# Designing a minibinder against a Nitratifractor ERCC4 domain-containing protein

The target is an ERCC4 domain-containing protein from Nitratifractor.

Target sequence: MPVIAEGTPPTRLVFTFPEDWRVSKFDASSFYRDRVQWLEGMKAVDILAAHDDLLQLIEIKDFRGHSRQNLAKQQNGRLLNDVAKKFVDTFAAMIGAKRLGLEEFAPFYTLLCTREEAKVEVILFLERDLSEKALRHYKLTLADLTLKLRHLMSAYNVRCRVLDRRHLPASTPWKVK

Starting binder: MEFVEELKRELEGVETFSEKARKKLKLYLKLAIFDYRKYEKTGKEDDYQELKRTVKAIIRVIKFIKEEQAEQ

A model of the two together, with the target as the first chain:
């Protein structure tokens, strides 16, 4: 079973995928580090995951234990704009991987670039230690952020999700602890 | 579709929202329209669920704004 960890104990997040899923810790791959990043400023998502006709790009943001500095960038749109750019830069990297014929990434770029019926989901996995009341007050609920992300990503015909561990749909095939 | 009827009900009174809130709501409603047209074209269950998700998110945002206004 593919396992990807993000962060350090005790707050480390551990993503566990079913055995038949194709998974890459993309921002740690040699292709990203040695080729994509050669162009200054290029970003990437943390995880590429694929199964059947589904491609998921997962960006992880863990703000637990961080003070109001992270609140400001959530409120002013900088967080979601930065996250959206990571998704788009990853699209560009997958075009590169396809044109180079990199077999490691074929499950991902085939779904993104070749299969029009494929479902492409961009997921912000966002952990916060703010109360639901505070999130409603600041207009930073998962619903608010999902709608904002949908707007930013509207050119790409992708599905957008903003999730955390307490709001992971029961139908989700992978787990996070 | 029950969630569409709920959206229609919740849209009552949004004219009292701030200009900033109304502009954002207009953008969000365009997303729902896009999802509706996609489901109308494809008939796929996945597209129906995406439309439902979008509409429910919009409803929650509207309800939060109304609750905030009522507390003031």
């Amino acid at each position: 079973m593919p396992v990807i960890a993000e962060g350090t104990p005790p707050t480390r997040l551990v993503f566990t995928f079913p055995e038949d899923w194709r998974v890459s810790k993309f921002d740690a791959s040699s292709f990203y580090r040695d080729r994509v990043q050669w162009l200054e400023g290029m970003k990437a998502v943390d995880i590429l995951a694929a199964h059947d006709d589904l491609l998921q790009l997962i960006e992880i943001k863990d703000f637990r234990g961080h003070s109001r500095q992270n609140l400001a960038k959530q409120q002013n749109g900088r967080l979601l704009n930065d996250v959206a750019k990571k998704f788009v830069d990853t699209f560009a990297a997958m075009i590169g991987a396809k044109r180079l014929g990199l077999e490691e990434f074929a499950p991902f770029y085939t779904l993104l670039c070749t299969r029009e019926e494929a479902k492409v989901e961009v997921i912000l996995f966002l952990e916060r230690d703010l109360s639901e009341k505070a999130l409603r007050h600041y207009k930073l609920t998962l619903a608010d952020l999902t709608l904002k992300l949908r707007h930013l990503m509207s050119a790409y015909n992708v599905r957008c999700r903003v999730l955390d561990r307490r709001h992971l749909p029961a139908s989700t095939p992978w787990k996070v602890k | 579709m029950e969630f569409v009827e709920e959206l229609k009900r919740e849209l009552e009174g949004v004219e009292t929202f701030s200009e900033k809130a109304r502009k954002k709501l207009k953008l969000y409603l365009k997303l729902a329209i896009f999802d509706y047209r996609k489901y109308e074209k494809t008939g796929k269950e996945d597209d129906y669920q995406e439309l439902k998700r979008t509409v429910k998110a919009i409803i929650r945002v509207i309800k939060f704004i109304k609750e905030e206004q009522a507390e003031q």

All structures and outcomes here are computed predictions, and none is a laboratory measurement.

Variant 1. Ala57Tyr, in helix 3 of the binder, leaves predicted affinity about the same. Alanine packs against the target's helical residues Ala143 and Leu147, and tyrosine extends that contact to Thr146. There is evidently room for a larger side chain, but touching more surface does not by itself bring a gain. The starting design remains the parent, the running best on which each variant is built.

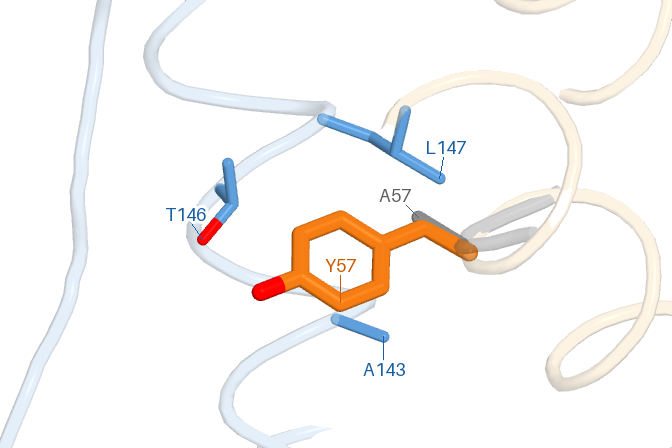
Ala57Tyr beside target Ala143, Thr146 and Leu147, with the old side chain gray, the new one orange and target residues blue, as in all close-ups. Only one of the repeated predictions is pictured each time, with dashes for its possible hydrogen bonds; only those that persist from model to model count as bonds in the text.

Variant 2. With Leu31Lys, in helix 2, predicted affinity decreases sharply. The parent's leucine rests against the target's Arg150, whereas the variant cannot be placed on the target with confidence. Arginine has a hydrocarbon stem that a nonpolar neighbor can cover, so lysine probably gives up good packing while bringing one positive charge close to another. Leu31 stays.

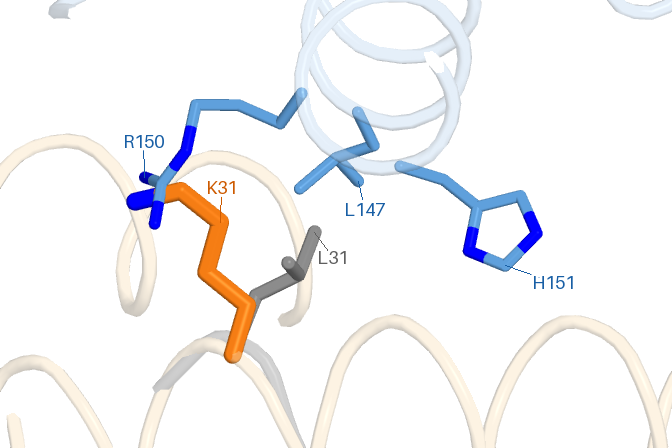
Leu31Lys superimposed on the parent's pose, with target Leu147, Arg150 and His151.

Variant 3. Arg53Ile + Ile58Val + Val61Leu + Glu68Tyr produces a large decrease in predicted affinity. In the parent, these helix 3 residues meet the target at Arg161, Leu147, the Ala143 and Asp144 pair, and Lys139, respectively. No reliable bound structure emerges for the variant. Shrinking position 58 while enlarging 61 may spoil a close fit, but the loss cannot be assigned to any one mutation. None is kept.

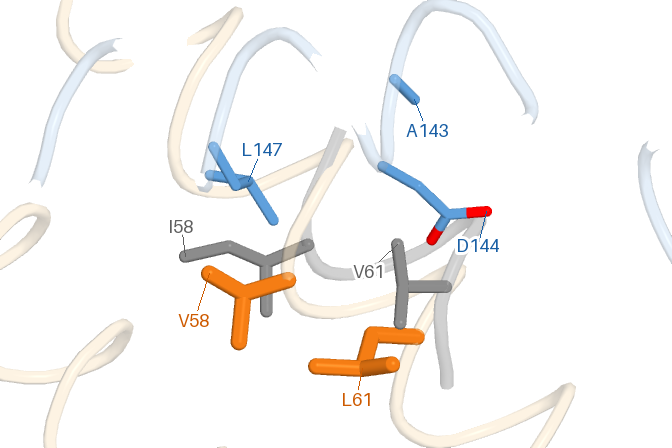
Val61Leu and Ile58Val, with target Ala143, Asp144 and Leu147.

Variant 4. For Asp35Thr + Glu50Arg + Arg53Phe + Ile58Met, predicted affinity decreases steeply. The binder's Asp35 and Glu50 had formed salt bridges with target Arg150 and Arg161. Both acids are now gone, and position 50 presents a positive charge to an arginine-rich surface. That is a plausible cause, although the packing residues at 53 and 58 change too, and the binding arrangement is too uncertain to inspect. The parent stands.

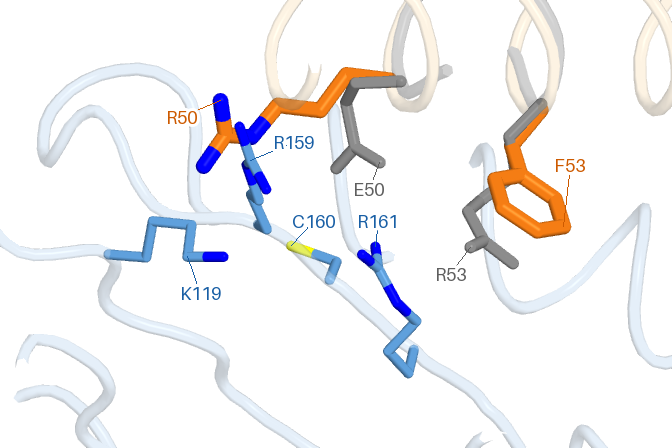
Arg53Phe and Glu50Arg overlaid on the parent's pose, with target Lys119, Arg159, Cys160 and Arg161.

Variant 5. Glu68Met makes no appreciable difference to predicted affinity. Near the end of helix 3, glutamate forms a salt bridge with Lys139 in a target loop, while methionine only grazes the target's His137. The bridge appears dispensable, perhaps because a charge pair at the edge of an interface competes with water. Glu68 is retained.

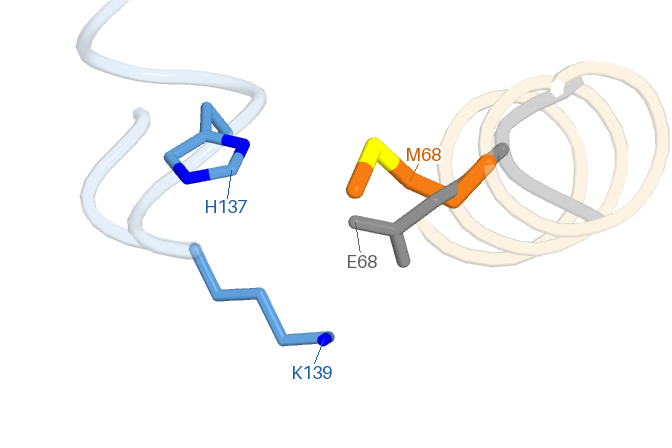
Glu68Met, with target His137 and Lys139.

Variant 6. After Lys38Arg, in helix 2, predicted affinity is essentially unchanged. Either side chain can hydrogen-bond to Asn157 in a target loop, and the arginine also comes close to the like-charged Arg159 of the target. This conservative swap preserves the existing bond with no clear benefit or cost, and it is not carried forward.

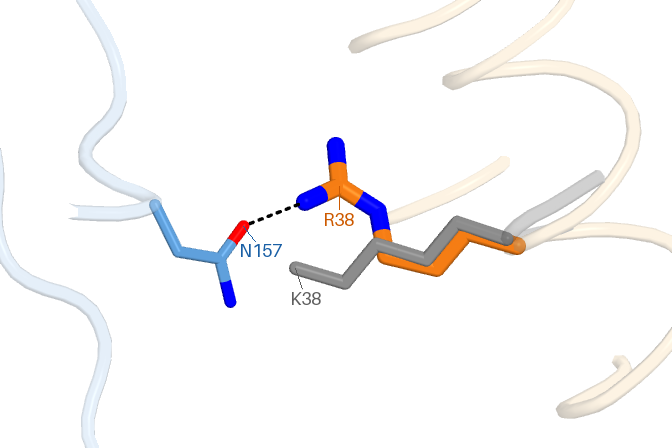
Lys38Arg, with target Asn157.

Variant 7. Asp35Ser + Glu50Asp + Ile58Gln + Ile65Trp brings a large decrease in predicted affinity. Serine removes the charge that paired with target Arg150, aspartate shortens the reach toward Arg161, and glutamine puts a polar group where isoleucine packed against Leu147. Tryptophan adds bulk where Ile65 only brushed target Lys139. With no dependable model of the complex, these remain possible causes that cannot be separated. The set is discarded.

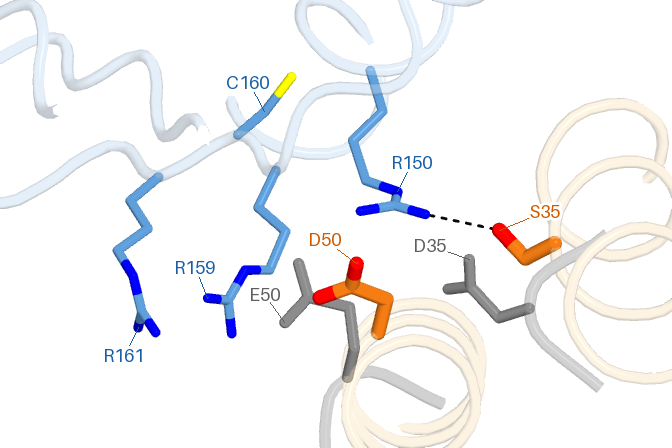
Glu50Asp and Asp35Ser, with target Arg150, Arg159, Cys160 and Arg161.

Variant 8. Lys38Thr leaves predicted affinity roughly level. The short threonine loses the hydrogen bond to target Asn157 and makes no lasting contact in its place. Since lysine, arginine and threonine all fare alike, that bond probably contributes little. The starting design is still the parent.

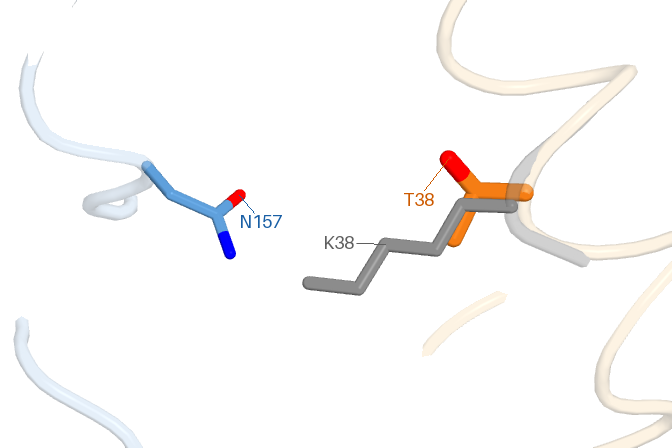
Lys38Thr, with target Asn157.

Variant 9. With Leu31Phe, predicted affinity increases greatly. Leucine packed against target Arg150, and phenylalanine covers His151 as well. A flat, uncharged ring suits both the arginine side chain and the histidine ring, which probably explains why it does so much better than lysine. Elsewhere, the binder's Asp46 gains a salt bridge with target Arg159, so the benefit may extend beyond the mutated site. This variant becomes the parent.

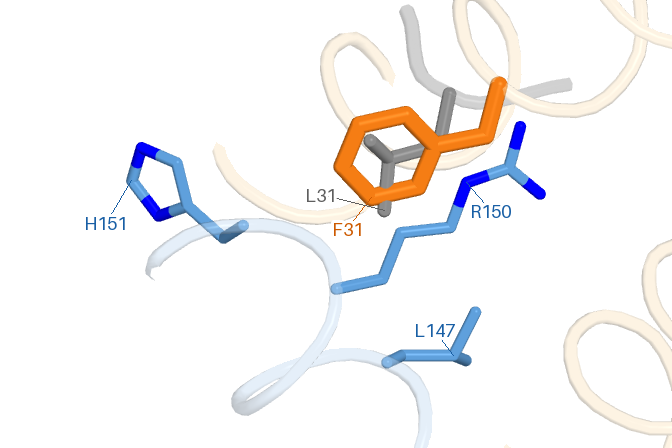
Leu31Phe, with target Leu147, Arg150 and His151.

Variant 10. Tyr28Phe, in helix 2, decreases predicted affinity. Both rings pack against the target's Leu147, so the contacts do not explain the loss. The only chemical difference is the hydroxyl group, which appears to matter despite having no evident partner on the target. Tyr28 stays.

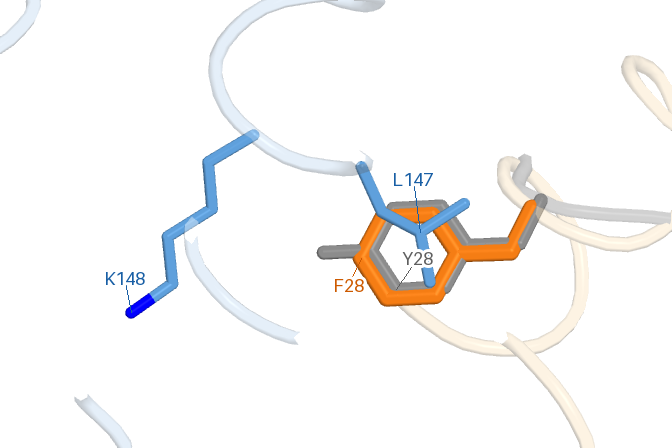
Tyr28Phe, with target Leu147 and Lys148.

Variant 11. When Phe31Tyr is introduced, predicted affinity decreases. Tyrosine keeps the packing against target Arg150 and His151, reaches Ser154 and adds a hydrogen bond to His151. Those extra contacts do not translate into a better design. A hydroxyl must shed water to enter an interface, and the new bond may not repay that cost. The parent keeps Phe31.

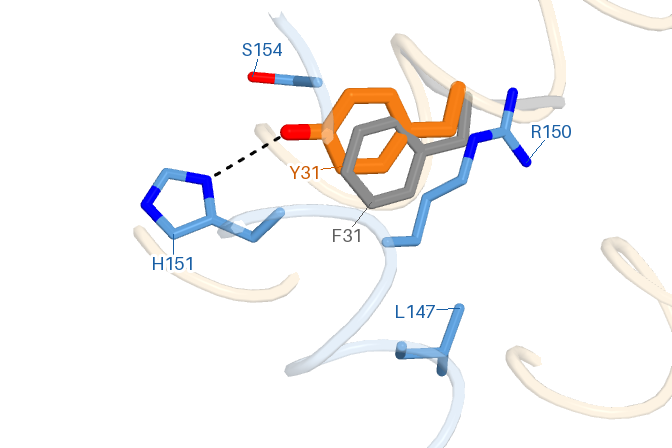
Phe31Tyr, with target Leu147, Arg150, His151 and Ser154.

Variant 12. Ala57Leu increases predicted affinity. Leucine adds target Thr146 to alanine's contacts with Ala143 and Leu147, and the binder's Phe34 now packs against target Asn157. Tyrosine at 57 reached the same residues without a gain, though in an earlier parent. Shape may be the difference, with a branched aliphatic side chain fitting this largely nonpolar patch better than a rigid ring. Leu57 joins Phe31 in the new parent.

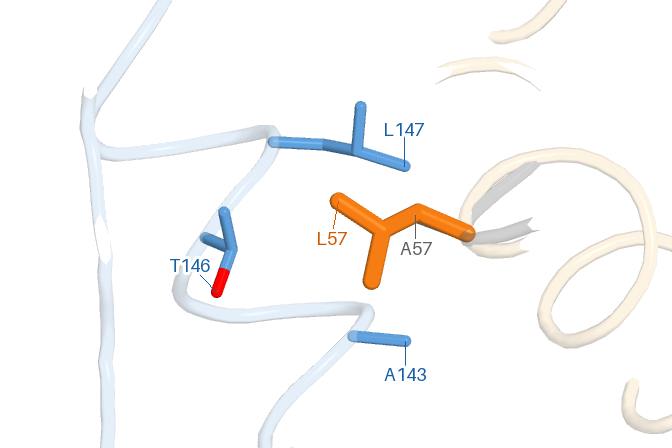
Ala57Leu, with target Ala143, Thr146 and Leu147.

Variant 13. With Phe34Arg, in helix 2, predicted affinity holds about steady. The ring's packing against target Asn157 disappears, and the arginine sits near the positive charge of target Arg150. Neither change carries a clear net cost, which suggests that position 34 is much more permissive than nearby 31. The parent is unchanged.

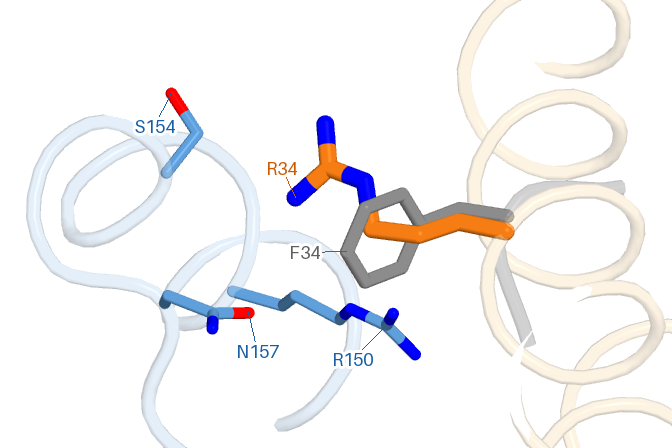
Phe34Arg, with target Arg150, Ser154 and Asn157.

Variant 14. Phe34Arg + Glu50Leu + Ile58Asp + Glu68Asn causes a steep decrease in predicted affinity, and the bound arrangement becomes uncertain. Phe34Arg was tolerated alone, as was an earlier loss of Glu68's bridge to target Lys139, so suspicion falls on the other mutations. Glu50 in this parent bridges target Arg159 and Arg161, which leucine cannot do, and Asp58 puts a charge where isoleucine met target Leu147. Either could be costly. Nothing is carried forward.

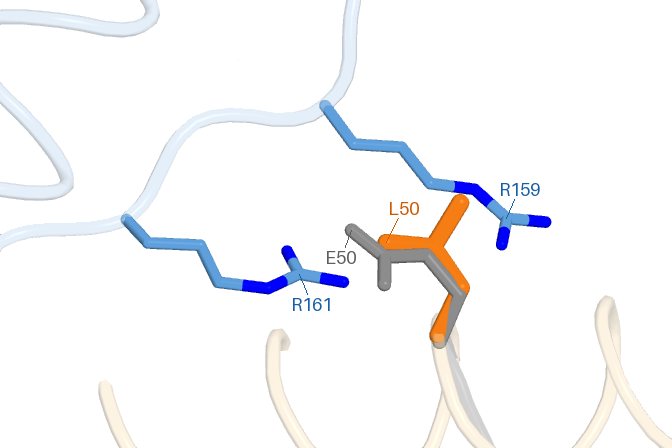
Glu50Leu placed on the parent's pose, with target Arg159 and Arg161.

Variant 15. For Phe34Met + Glu50Lys + Leu57Arg + Glu67Asp, predicted affinity decreases markedly. Lysine reverses the charge facing target Arg159 and Arg161, and arginine replaces the leucine lying against Ala143, Thr146 and Leu147. These seem likelier causes than the changes at 34, which touched target Asn157, or 67, which skimmed Arg136. The variant has no trustworthy placement with which to check that inference, and the parent stands.

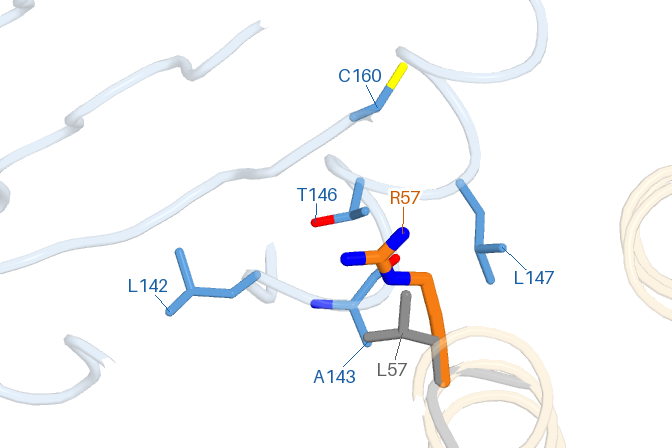
Leu57Arg superimposed on the parent's pose, with target Leu142, Ala143, Thr146, Leu147 and Cys160.

Variant 16. With Leu27Ile + Glu40Lys + Arg60Gln + Phe64Tyr, predicted affinity increases. The target partners stay the same: position 27 packs against His151, 60 against Ala143, and 64 against Arg136 and Thr141, while 40 has no persistent contact before or after. The contacts therefore do not explain the gain. Removing Arg60's charge might help near a basic surface, but no mutation can be credited individually. All four pass into the new parent.

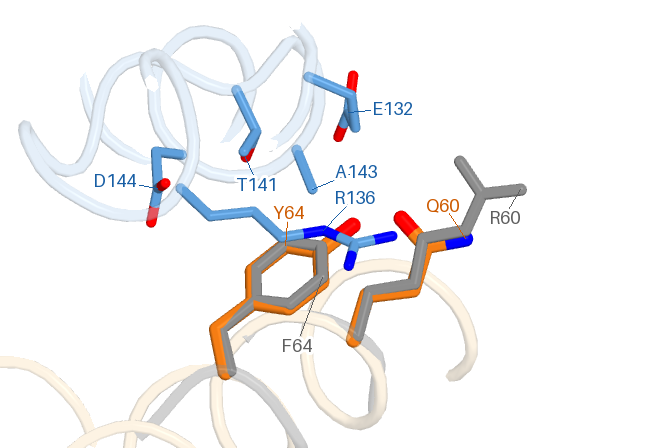
Phe64Tyr and Arg60Gln, with target Glu132, Arg136, Thr141, Ala143 and Asp144.

Variant 17. Phe34Leu has little effect on predicted affinity. Leucine gives up the ring's contact with target Asn157 and only brushes Arg150. Together with the arginine result, this suggests that packing against Asn157 adds little to the interface. Phe34 is retained.

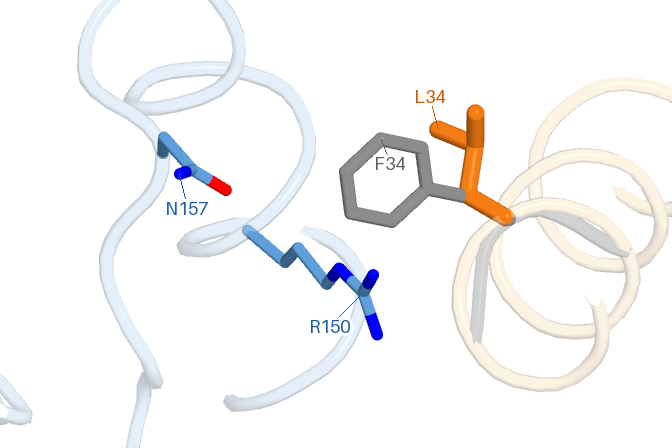
Phe34Leu, with target Arg150 and Asn157.

Variant 18. After Tyr64Ser, predicted affinity stays about where it was. Tyrosine lay against target Arg136 and Thr141, whereas serine makes only a glancing contact with Arg136. Meanwhile, the binder's Glu67 gains a salt bridge to that arginine. The bridge may offset the lost packing, or the ring may have contributed little in the first place. The parent keeps Tyr64.

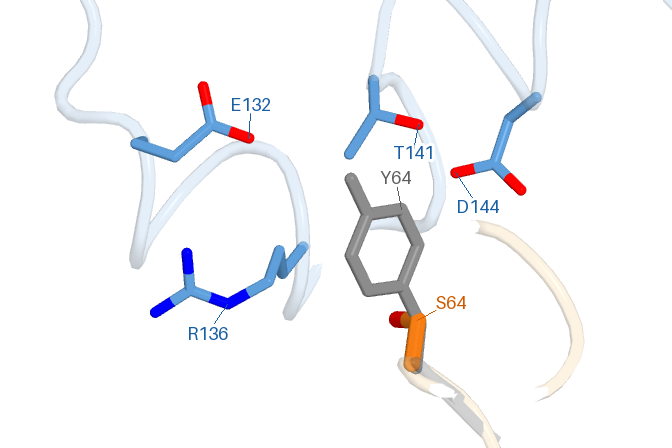
Tyr64Ser, with target Glu132, Arg136, Thr141 and Asp144.

The best design overall is variant 16, which carries Leu27Ile + Leu31Phe + Glu40Lys + Ala57Leu + Arg60Gln + Phe64Tyr relative to the start. Its predicted affinity is much higher than the starting design's, and its interface is modelled with confidence.

Final binder: MEFVEELKRELEGVETFSEKARKKLKIYLKFAIFDYRKYKKTGKEDDYQELKRTVKLIIQVIKYIKEEQAEQ

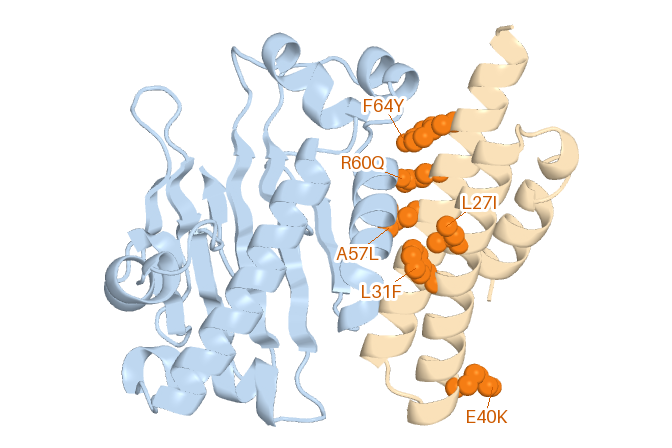
The whole final complex, with the target pale blue, the binder pale orange and side chains that differ from the start as orange spheres.

The predictions favor a binder that covers the target's helical surface from Ala143 to His151 with well-fitted, mostly nonpolar side chains. The clearest preferences are phenylalanine at binder position 31, against target Arg150 and His151, and leucine at 57, against Ala143, Thr146 and Leu147. Tyrosine is preferred to phenylalanine at 28, beside target Leu147. The binder's Ile27, Ile58 and Val61 complete this packing, although none was tested alone.

Beside that patch, the modelled interface pairs acids with the target's arginines: binder Asp35 with Arg150, Asp46 and Asp47 with Arg159, and Glu50 with Arg159 and Arg161. Binder Thr54 also hydrogen-bonds to Arg150. Every variant that changes Asp35, Glu50 or Ile58 fares much worse, so they are prudent to keep, with the caveat that each always changed alongside other residues. Binder positions 34, 38, 64 and 68 tolerate quite different side chains and appear to carry less of the interface.

The predictions argue against lysine or tyrosine in place of Phe31 and, more tentatively, against positive charge at 50 or charged residues at 57 and 58. What they favor is close nonpolar packing on the target helix, flanked by negative charge toward its arginines.